# Nanobody substitutions against 5-hydroxyisourate hydrolase

The target is 5-hydroxyisourate hydrolase from Agaricales.

Target sequence: MAKSPITCHVLDASLGKPAEGVEIQLQEFKPVQTAETSFKFDPLARGKTNTDGRCNDLLPPRGSEEAKAHNAELAPGTYKMIFRTKEYFDQTQRESFYPWVEISFTIEDATQHYHIPLLISPYSYTTYRGS

Starting nanobody, numbered sequentially rather than by an antibody scheme: EVQLVESGGGLVQAGGSLRLSCAASGFTVSDHYMGWYRQAPGKQRVVVASIDPGGTINYANSVKGRFTISRDNAKNTVYLQMNSLKPEDTAVYYCARFGFEDDDLPYSWGQGTQVTVSS

Predicted complex (target, then binder):
Amino acid sequence: MAKSPITCHVLDASLGKPAEGVEIQLQEFKPVQTAETSFKFDPLARGKTNTDGRCNDLLPPRGSEEAKAHNAELAPGTYKMIFRTKEYFDQTQRESFYPWVEISFTIEDATQHYHIPLLISPYSYTTYRGS
Amino acid sequence: EVQLVESGGGLVQAGGSLRLSCAASGFTVSDHYMGWYRQAPGKQRVVVASIDPGGTINYANSVKGRFTISRDNAKNTVYLQMNSLKPEDTAVYYCARFGFEDDDLPYSWGQGTQVTVSS
Repeated sequence: MAKSPITCHVLDASLGKPAEGVEIQLQEFKPVQTAETSFKFDPLARGKTNTDGRCNDLLPPRGSEEAKAHNAELAPGTYKMIFRTKEYFDQTQRESFYPWVEISFTIEDATQHYHIPLLISPYSYTTYRGS
Repeated sequence: EVQLVESGGGLVQAGGSLRLSCAASGFTVSDHYMGWYRQAPGKQRVVVASIDPGGTINYANSVKGRFTISRDNAKNTVYLQMNSLKPEDTAVYYCARFGFEDDDLPYSWGQGTQVTVSS
């Protein structure tokens, strides 16, 4: 199955297993030019992690008819991925510190695939770029 | 092929010490989040100690000050030094690697090593 050009993977470090059912939102940075410089991130896609803790269907596959029809081809720019981790921990009645986790990143080569990993515990999280 | 082999478990009296080793092959331990987990009978497996690629270490509150995680990158091995052992530390201890690649398994696990602490 063809994948989104941007994917993610969430693992529960405290239990040593995939974090299934984490809601994901992808947003695109939009610089707004005004008398005072302001910035915002516009919603671009939503998803949820599967049984392996992955979300592979955030955007339509590059070059697909869906991507072309909606002008949804990935472009260079700054993006933010939001992981709804509090709700995930709430499902197992674990207290947690972060209300959600946000990871911002910049895409310079829009022809590449980008994978955003996140390792979560109730009171810590870790990300680092994979290949 | 990713492999993790734990060793160093055994029977020890309360207050004693053990050193667990996790020999890894098929990947480089310093490139990954590595952890020691334990599972007592009838309970779920939970993290005891972890070390990330940058060297940041975390401990479960129940073992802080008593257990020390370390790694030897030349031997591709992760250790857990366990001091001041208590009967509550009795469990099977597992070494784990977090997979960050798009096609990686969520975790790679060893077979486990039994630690039994007698009172």

All structures and outcomes here are computed predictions, with no experiment to confirm them.

## P106I/Y107R

In the binder's CDR3 loop, P106 rests on target P18, and Y107 on target L11, G16 and K17. Substituting isoleucine and arginine is predicted to leave binding about the same, so the starting design remains the baseline. I106 has no steady partner, and R107 moves to target P18. New contacts may compensate, including a salt bridge from binder D104 to target R54.

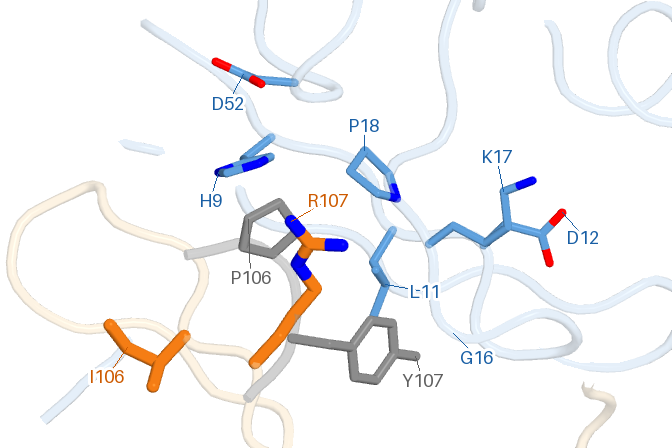
P106I/Y107R near target L11, G16, K17 and P18, with old side chains gray, new ones orange and target residues blue. In every panel, a dashed line is a polar contact in that particular model; the text counts only contacts that most of the models share.

## D31I/F100M

Binder D31, in CDR1, grazes target Y128, while F100, in CDR3, lies against target P117 and Y128. This variant is expected to be a weaker binder and is set aside. I31 makes no steady contact, and M100 only brushes target R54 and G130. Flexible methionine may fit the target's rings less well than flat phenylalanine does.

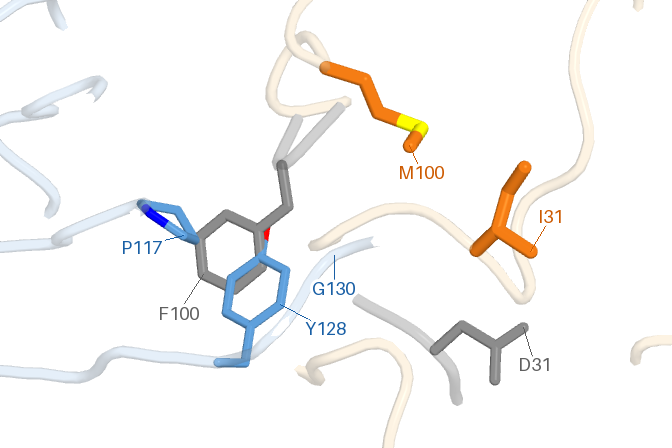
D31I/F100M beside target P117, Y128 and G130.

## Y33V/F100Y

In CDR1, binder Y33 touches target A13 and L119 and shares a backbone hydrogen bond with target Y128. Shrinking it while adding a hydroxyl to binder F100 is predicted to destabilize the complex greatly. No reliable pose emerges, so contacts cannot show which substitution is responsible.

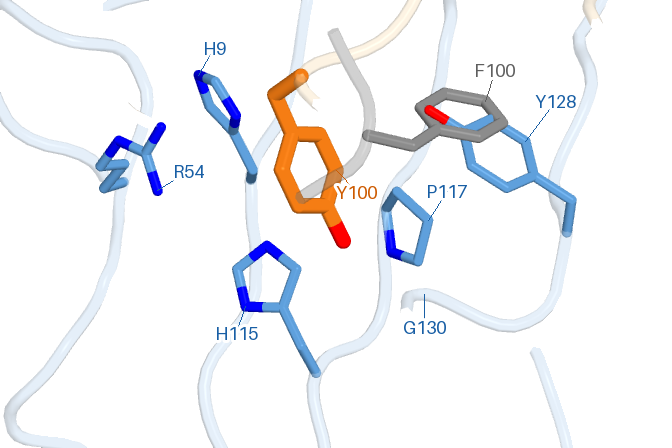
F100Y among target H9, H115, P117 and Y128.

## T56S/Y107F

Binder T56, in CDR2, has no steady target contact, whereas Y107 covers target L11, G16 and K17. Removing a methyl from one and a hydroxyl from the other is expected to help, and the variant becomes the baseline.

S56 stays free and F107 keeps the same partners, suggesting that the ring suffices. Binder G99 and E101 gain backbone hydrogen bonds to target H9 and R54, respectively, which may outweigh lost contacts with target Y128 and K3.

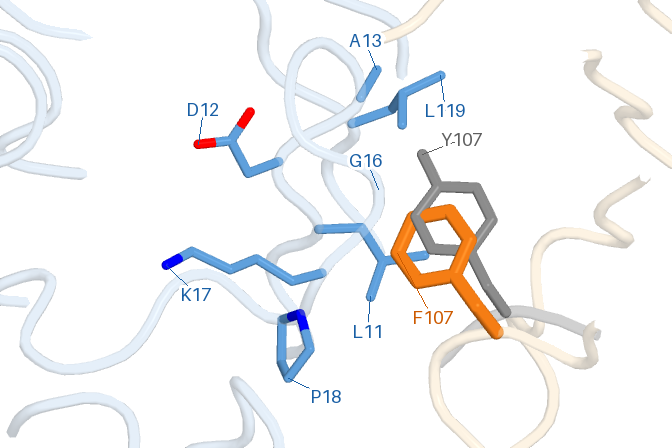
Y107F against target L11, G16 and K17.

## F98L/E101I

In CDR3, binder F98 sits on target L11, A13 and L119, and E101 has its backbone bond to target R54. Aliphatic replacements are predicted to diminish binding. L98 loses target L11, I101 merely skims target G130, and the bond from binder G99 to target H9 disappears. The loop probably sits less snugly.

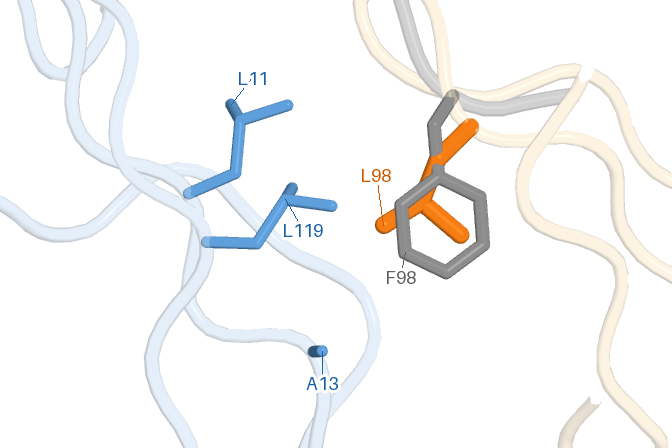
F98L beside target L11, A13 and L119.

## F100I/P106K

In this baseline, binder F100 contacts target L11, P117, L119 and Y128, and P106 meets target P18 and D52. The double substitution is expected to hurt. In a shifted pose, I100 retains only target Y128, and K106 grazes target L11. Branched isoleucine seems unable to span the hydrophobic surface that the ring covers.

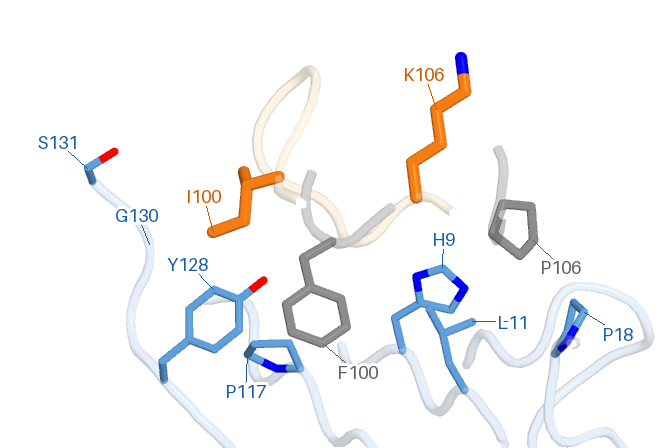
F100I/P106K near target L11, P18, P117 and Y128.

## E101Y/P106R

Tyrosine replaces binder E101, which bonds to target R54, and arginine replaces P106 beside target P18 and D52. A much weaker binder is expected, with no dependable pose. Making the loop more positive near target R54 could be unfavorable, though there are no contacts to check this against.

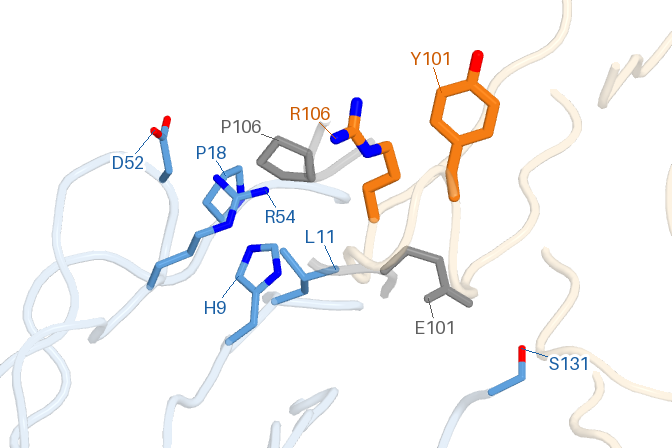
E101Y/P106R with target P18, D52 and R54.

## E101N/F107D

Binder E101, by target R54, now becomes asparagine, while F107, on target L11, G16 and K17, becomes aspartate. The pair is predicted to diminish binding sharply, and the nanobody cannot be placed with confidence. One plausible cost is putting a carboxylate where a ring shields nonpolar surface.

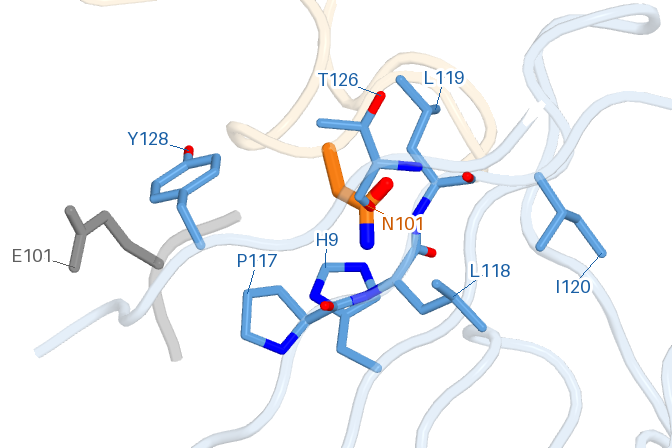
E101N, with the variant laid onto the earlier pose, near target H9, P117 and Y128.

## H32Y/P106G

Binder H32, in CDR1, lacks a steady partner, and P106 leans on target P18 and D52. These substitutions are predicted to stabilize the complex, and both enter the baseline.

Y32 also lacks steady contact, and G106 hardly reaches target L11, but the pose shifts. Binder F100 gains target T126 and T127, and binder D104 hydrogen-bonds to target H9. Trading rigid proline for flexible glycine may let CDR3 settle differently, although its effect cannot be separated from that of H32Y.

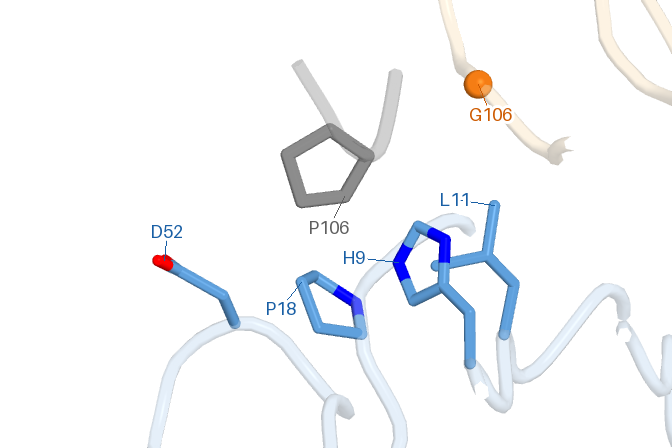
P106G near target L11, P18 and D52.

## Y33T/D103F/F107H

Binder Y33 touches target L119, D103 in CDR3 hydrogen-bonds to the backbone of target G130, and F107 covers target L11, G16 and K17. Replacing all three is expected to hurt badly. The pose is too uncertain to explain why, but phenylalanine cannot reproduce aspartate's side-chain hydrogen bonding, and histidine is more polar than the ring it replaces.

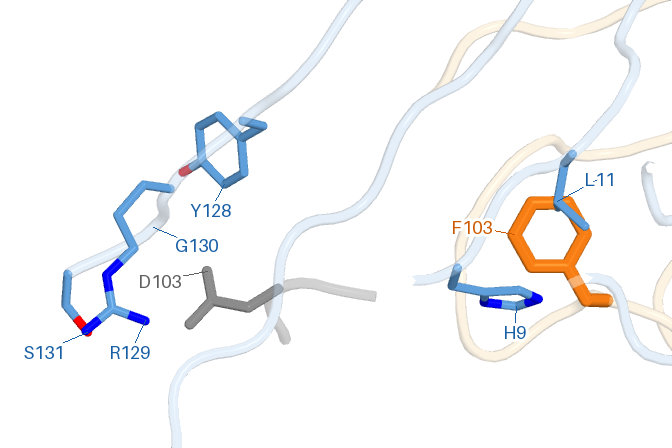
D103F, with the variant laid onto the earlier pose, near target Y128, R129 and G130.

## F100K/D104W

Binder F100 lies on target P117 and T126 through Y128. In the same loop, D104 hydrogen-bonds to target H9 and H115 and forms a salt bridge with target R54. This variant is expected to be a far weaker binder.

The pose changes: W104 occupies target L11, P117, L119 and Y128, while K100 just brushes Y128. Refilling the hydrophobic patch apparently cannot repay the loss of the polar network and of binder L105's contacts there.

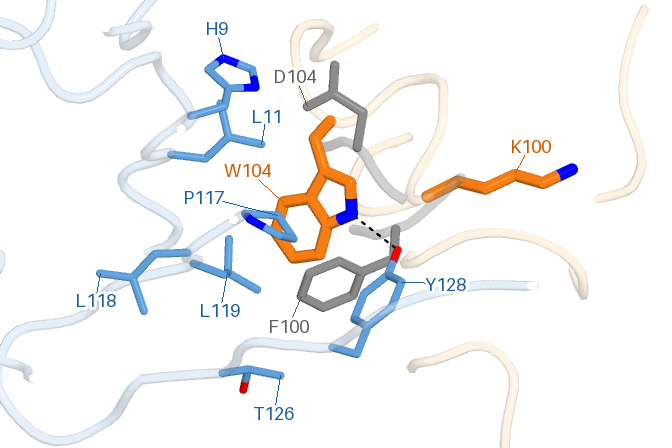
F100K/D104W around target L11, P117, L119 and Y128.

## F100W/L105V/G106I

Within CDR3, binder F100 meets target P117 and T126 through Y128, L105 nestles against target H9, L11 and P117 through L119, and G106 skims target L11. Together, the substitutions are predicted to destabilize the complex severely. No trustworthy pose remains, though adjacent beta-branched residues might restrict the loop's shape.

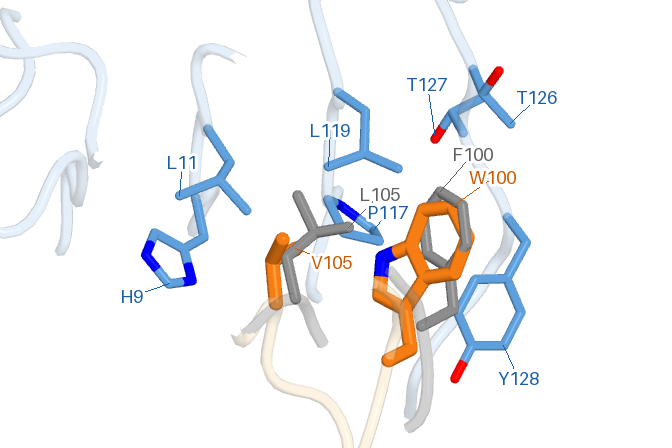
F100W/L105V beside target H9, L11, P117 and Y128.

## F98H/F100A/F107Y

Binder F98 rests on target L119, F100 on the patch around target P117 and Y128, and F107 on target L11, G16 and K17. Exchanging these phenylalanines is predicted to diminish binding.

In the altered pose, H98 hydrogen-bonds to target Y128 and Y107 keeps its partners. However, A100 reaches only target Y128, and binder D104 loses its bonds to target H9 and R54. Those losses probably outweigh the gains.

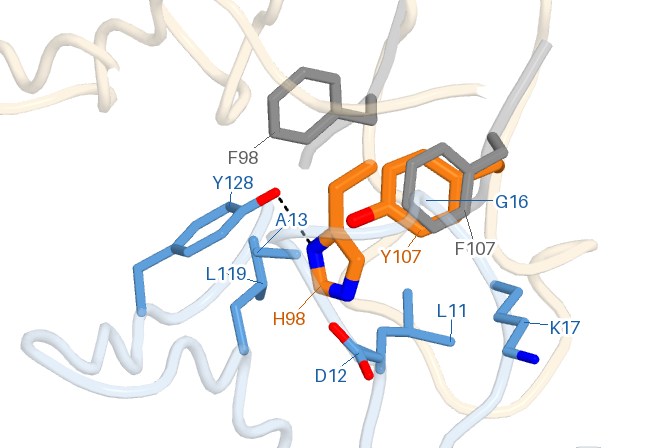
F98H/F107Y near target L11, G16, L119 and Y128.

## Y33A/N58E/F98A

Binder Y33 and F98 both touch target L119, while N58, in CDR2, has no steady contact. This variant is predicted to boost binding and becomes the baseline.

Both alanines make backbone hydrogen bonds with target Y128, A98 still touches target L119, and E58 hydrogen-bonds to target S124. As the pose shifts, binder D31 reaches target S131, and Y32 meets target Y128 and G130. Removing the bulky rings may let the target's tail approach the binder's backbone, though no substitution is tested alone.

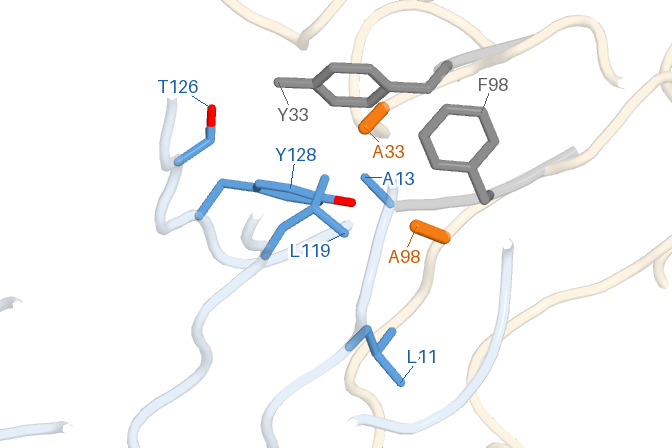
Y33A/F98A beside target L119, T126 and Y128.

## G99Y/D104W

In CDR3, binder G99 lightly touches target H9, L11 and Y128, and D104 has a backbone hydrogen bond to target R54. Large aromatics at both positions are expected to hurt greatly. Without a reliable pose, crowding and lost glycine flexibility are only possible explanations.

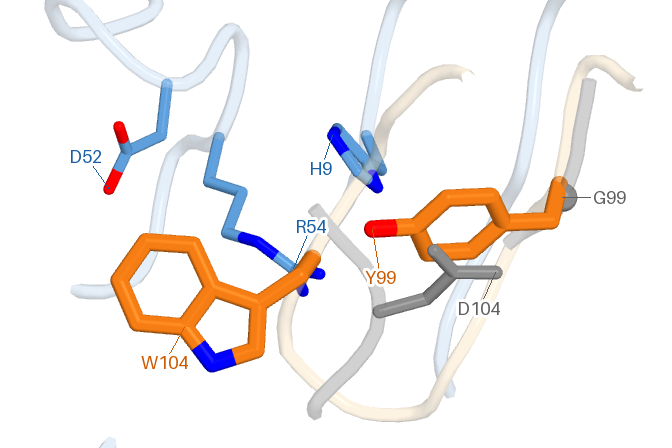
G99Y/D104W, with the variant laid onto the earlier pose, near target H9, D52 and R54.

## P53L/F100W

Binder P53, in CDR2, rests on target Y128, and F100 spans target H9, L11, P117 through L119, and Y128. Predicted binding is essentially unchanged, so the baseline stands. In a shifted pose, L53 meets target T126, and W100 covers target P117, Y128 and G130. New contacts from binder framework residues Y37 and V47 to target L15 may offset lost CDR1 contacts.

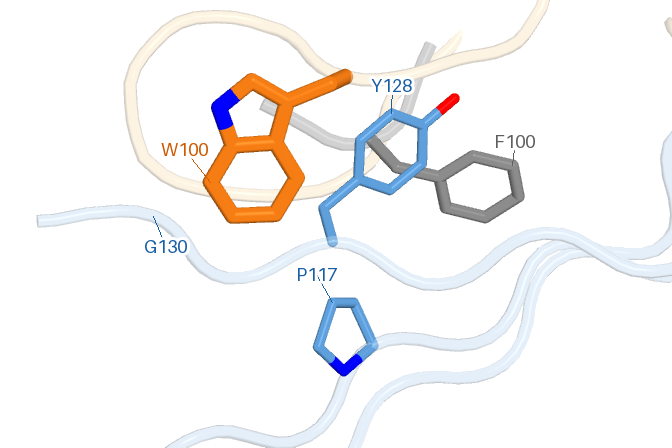
F100W, with the old binder laid onto the new pose, beside target P117, Y128 and G130.

## The resulting design and what the target favors

The best design carries H32Y/Y33A/T56S/N58E/F98A/P106G/Y107F and is expected to be a much stronger binder than the start, with a confidently predicted interface.

Final sequence: EVQLVESGGGLVQAGGSLRLSCAASGFTVSDYAMGWYRQAPGKQRVVVASIDPGGSIEYANSVKGRFTISRDNAKNTVYLQMNSLKPEDTAVYYCARAGFEDDDLGFSWGQGTQVTVSS

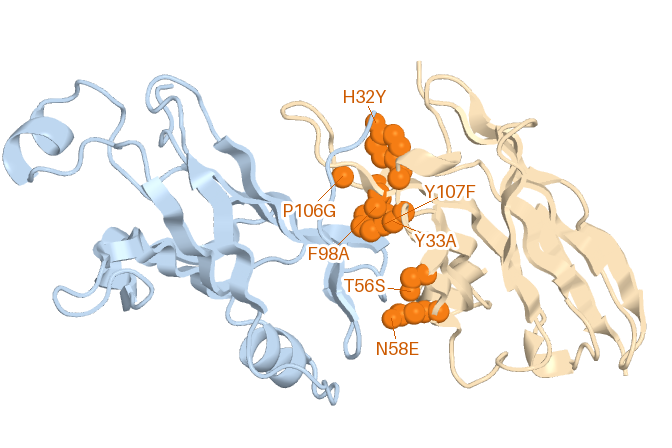
The whole final complex, with the target pale blue, the binder pale orange and side chains that differ from the start as orange spheres.

The predictions favor an aromatic ring at binder position 100, over the target patch around P117 and Y128. Phenylalanine serves, tryptophan is tolerated in one setting, and every variant with a nonaromatic residue there fares worse. Phenylalanine also suits binder position 107, against target L11, G16 and K17, although an arginine variant holds level.

Around these rings, the favored combination has small residues at binder positions 33, 98 and 106, Y32 along the target's tail, and E58 bonding to target S124. Binder E101, D102 and D104 hold target R54 through backbone hydrogen bonds, while framework Y37, V47 and W109 meet target A13, S14 and G16.

Because substitutions come in groups, the cautions are tentative: the predictions discourage removing the acids at binder positions 101 and 104, placing bulky aromatics at 99 or 104, and putting aspartate at 107.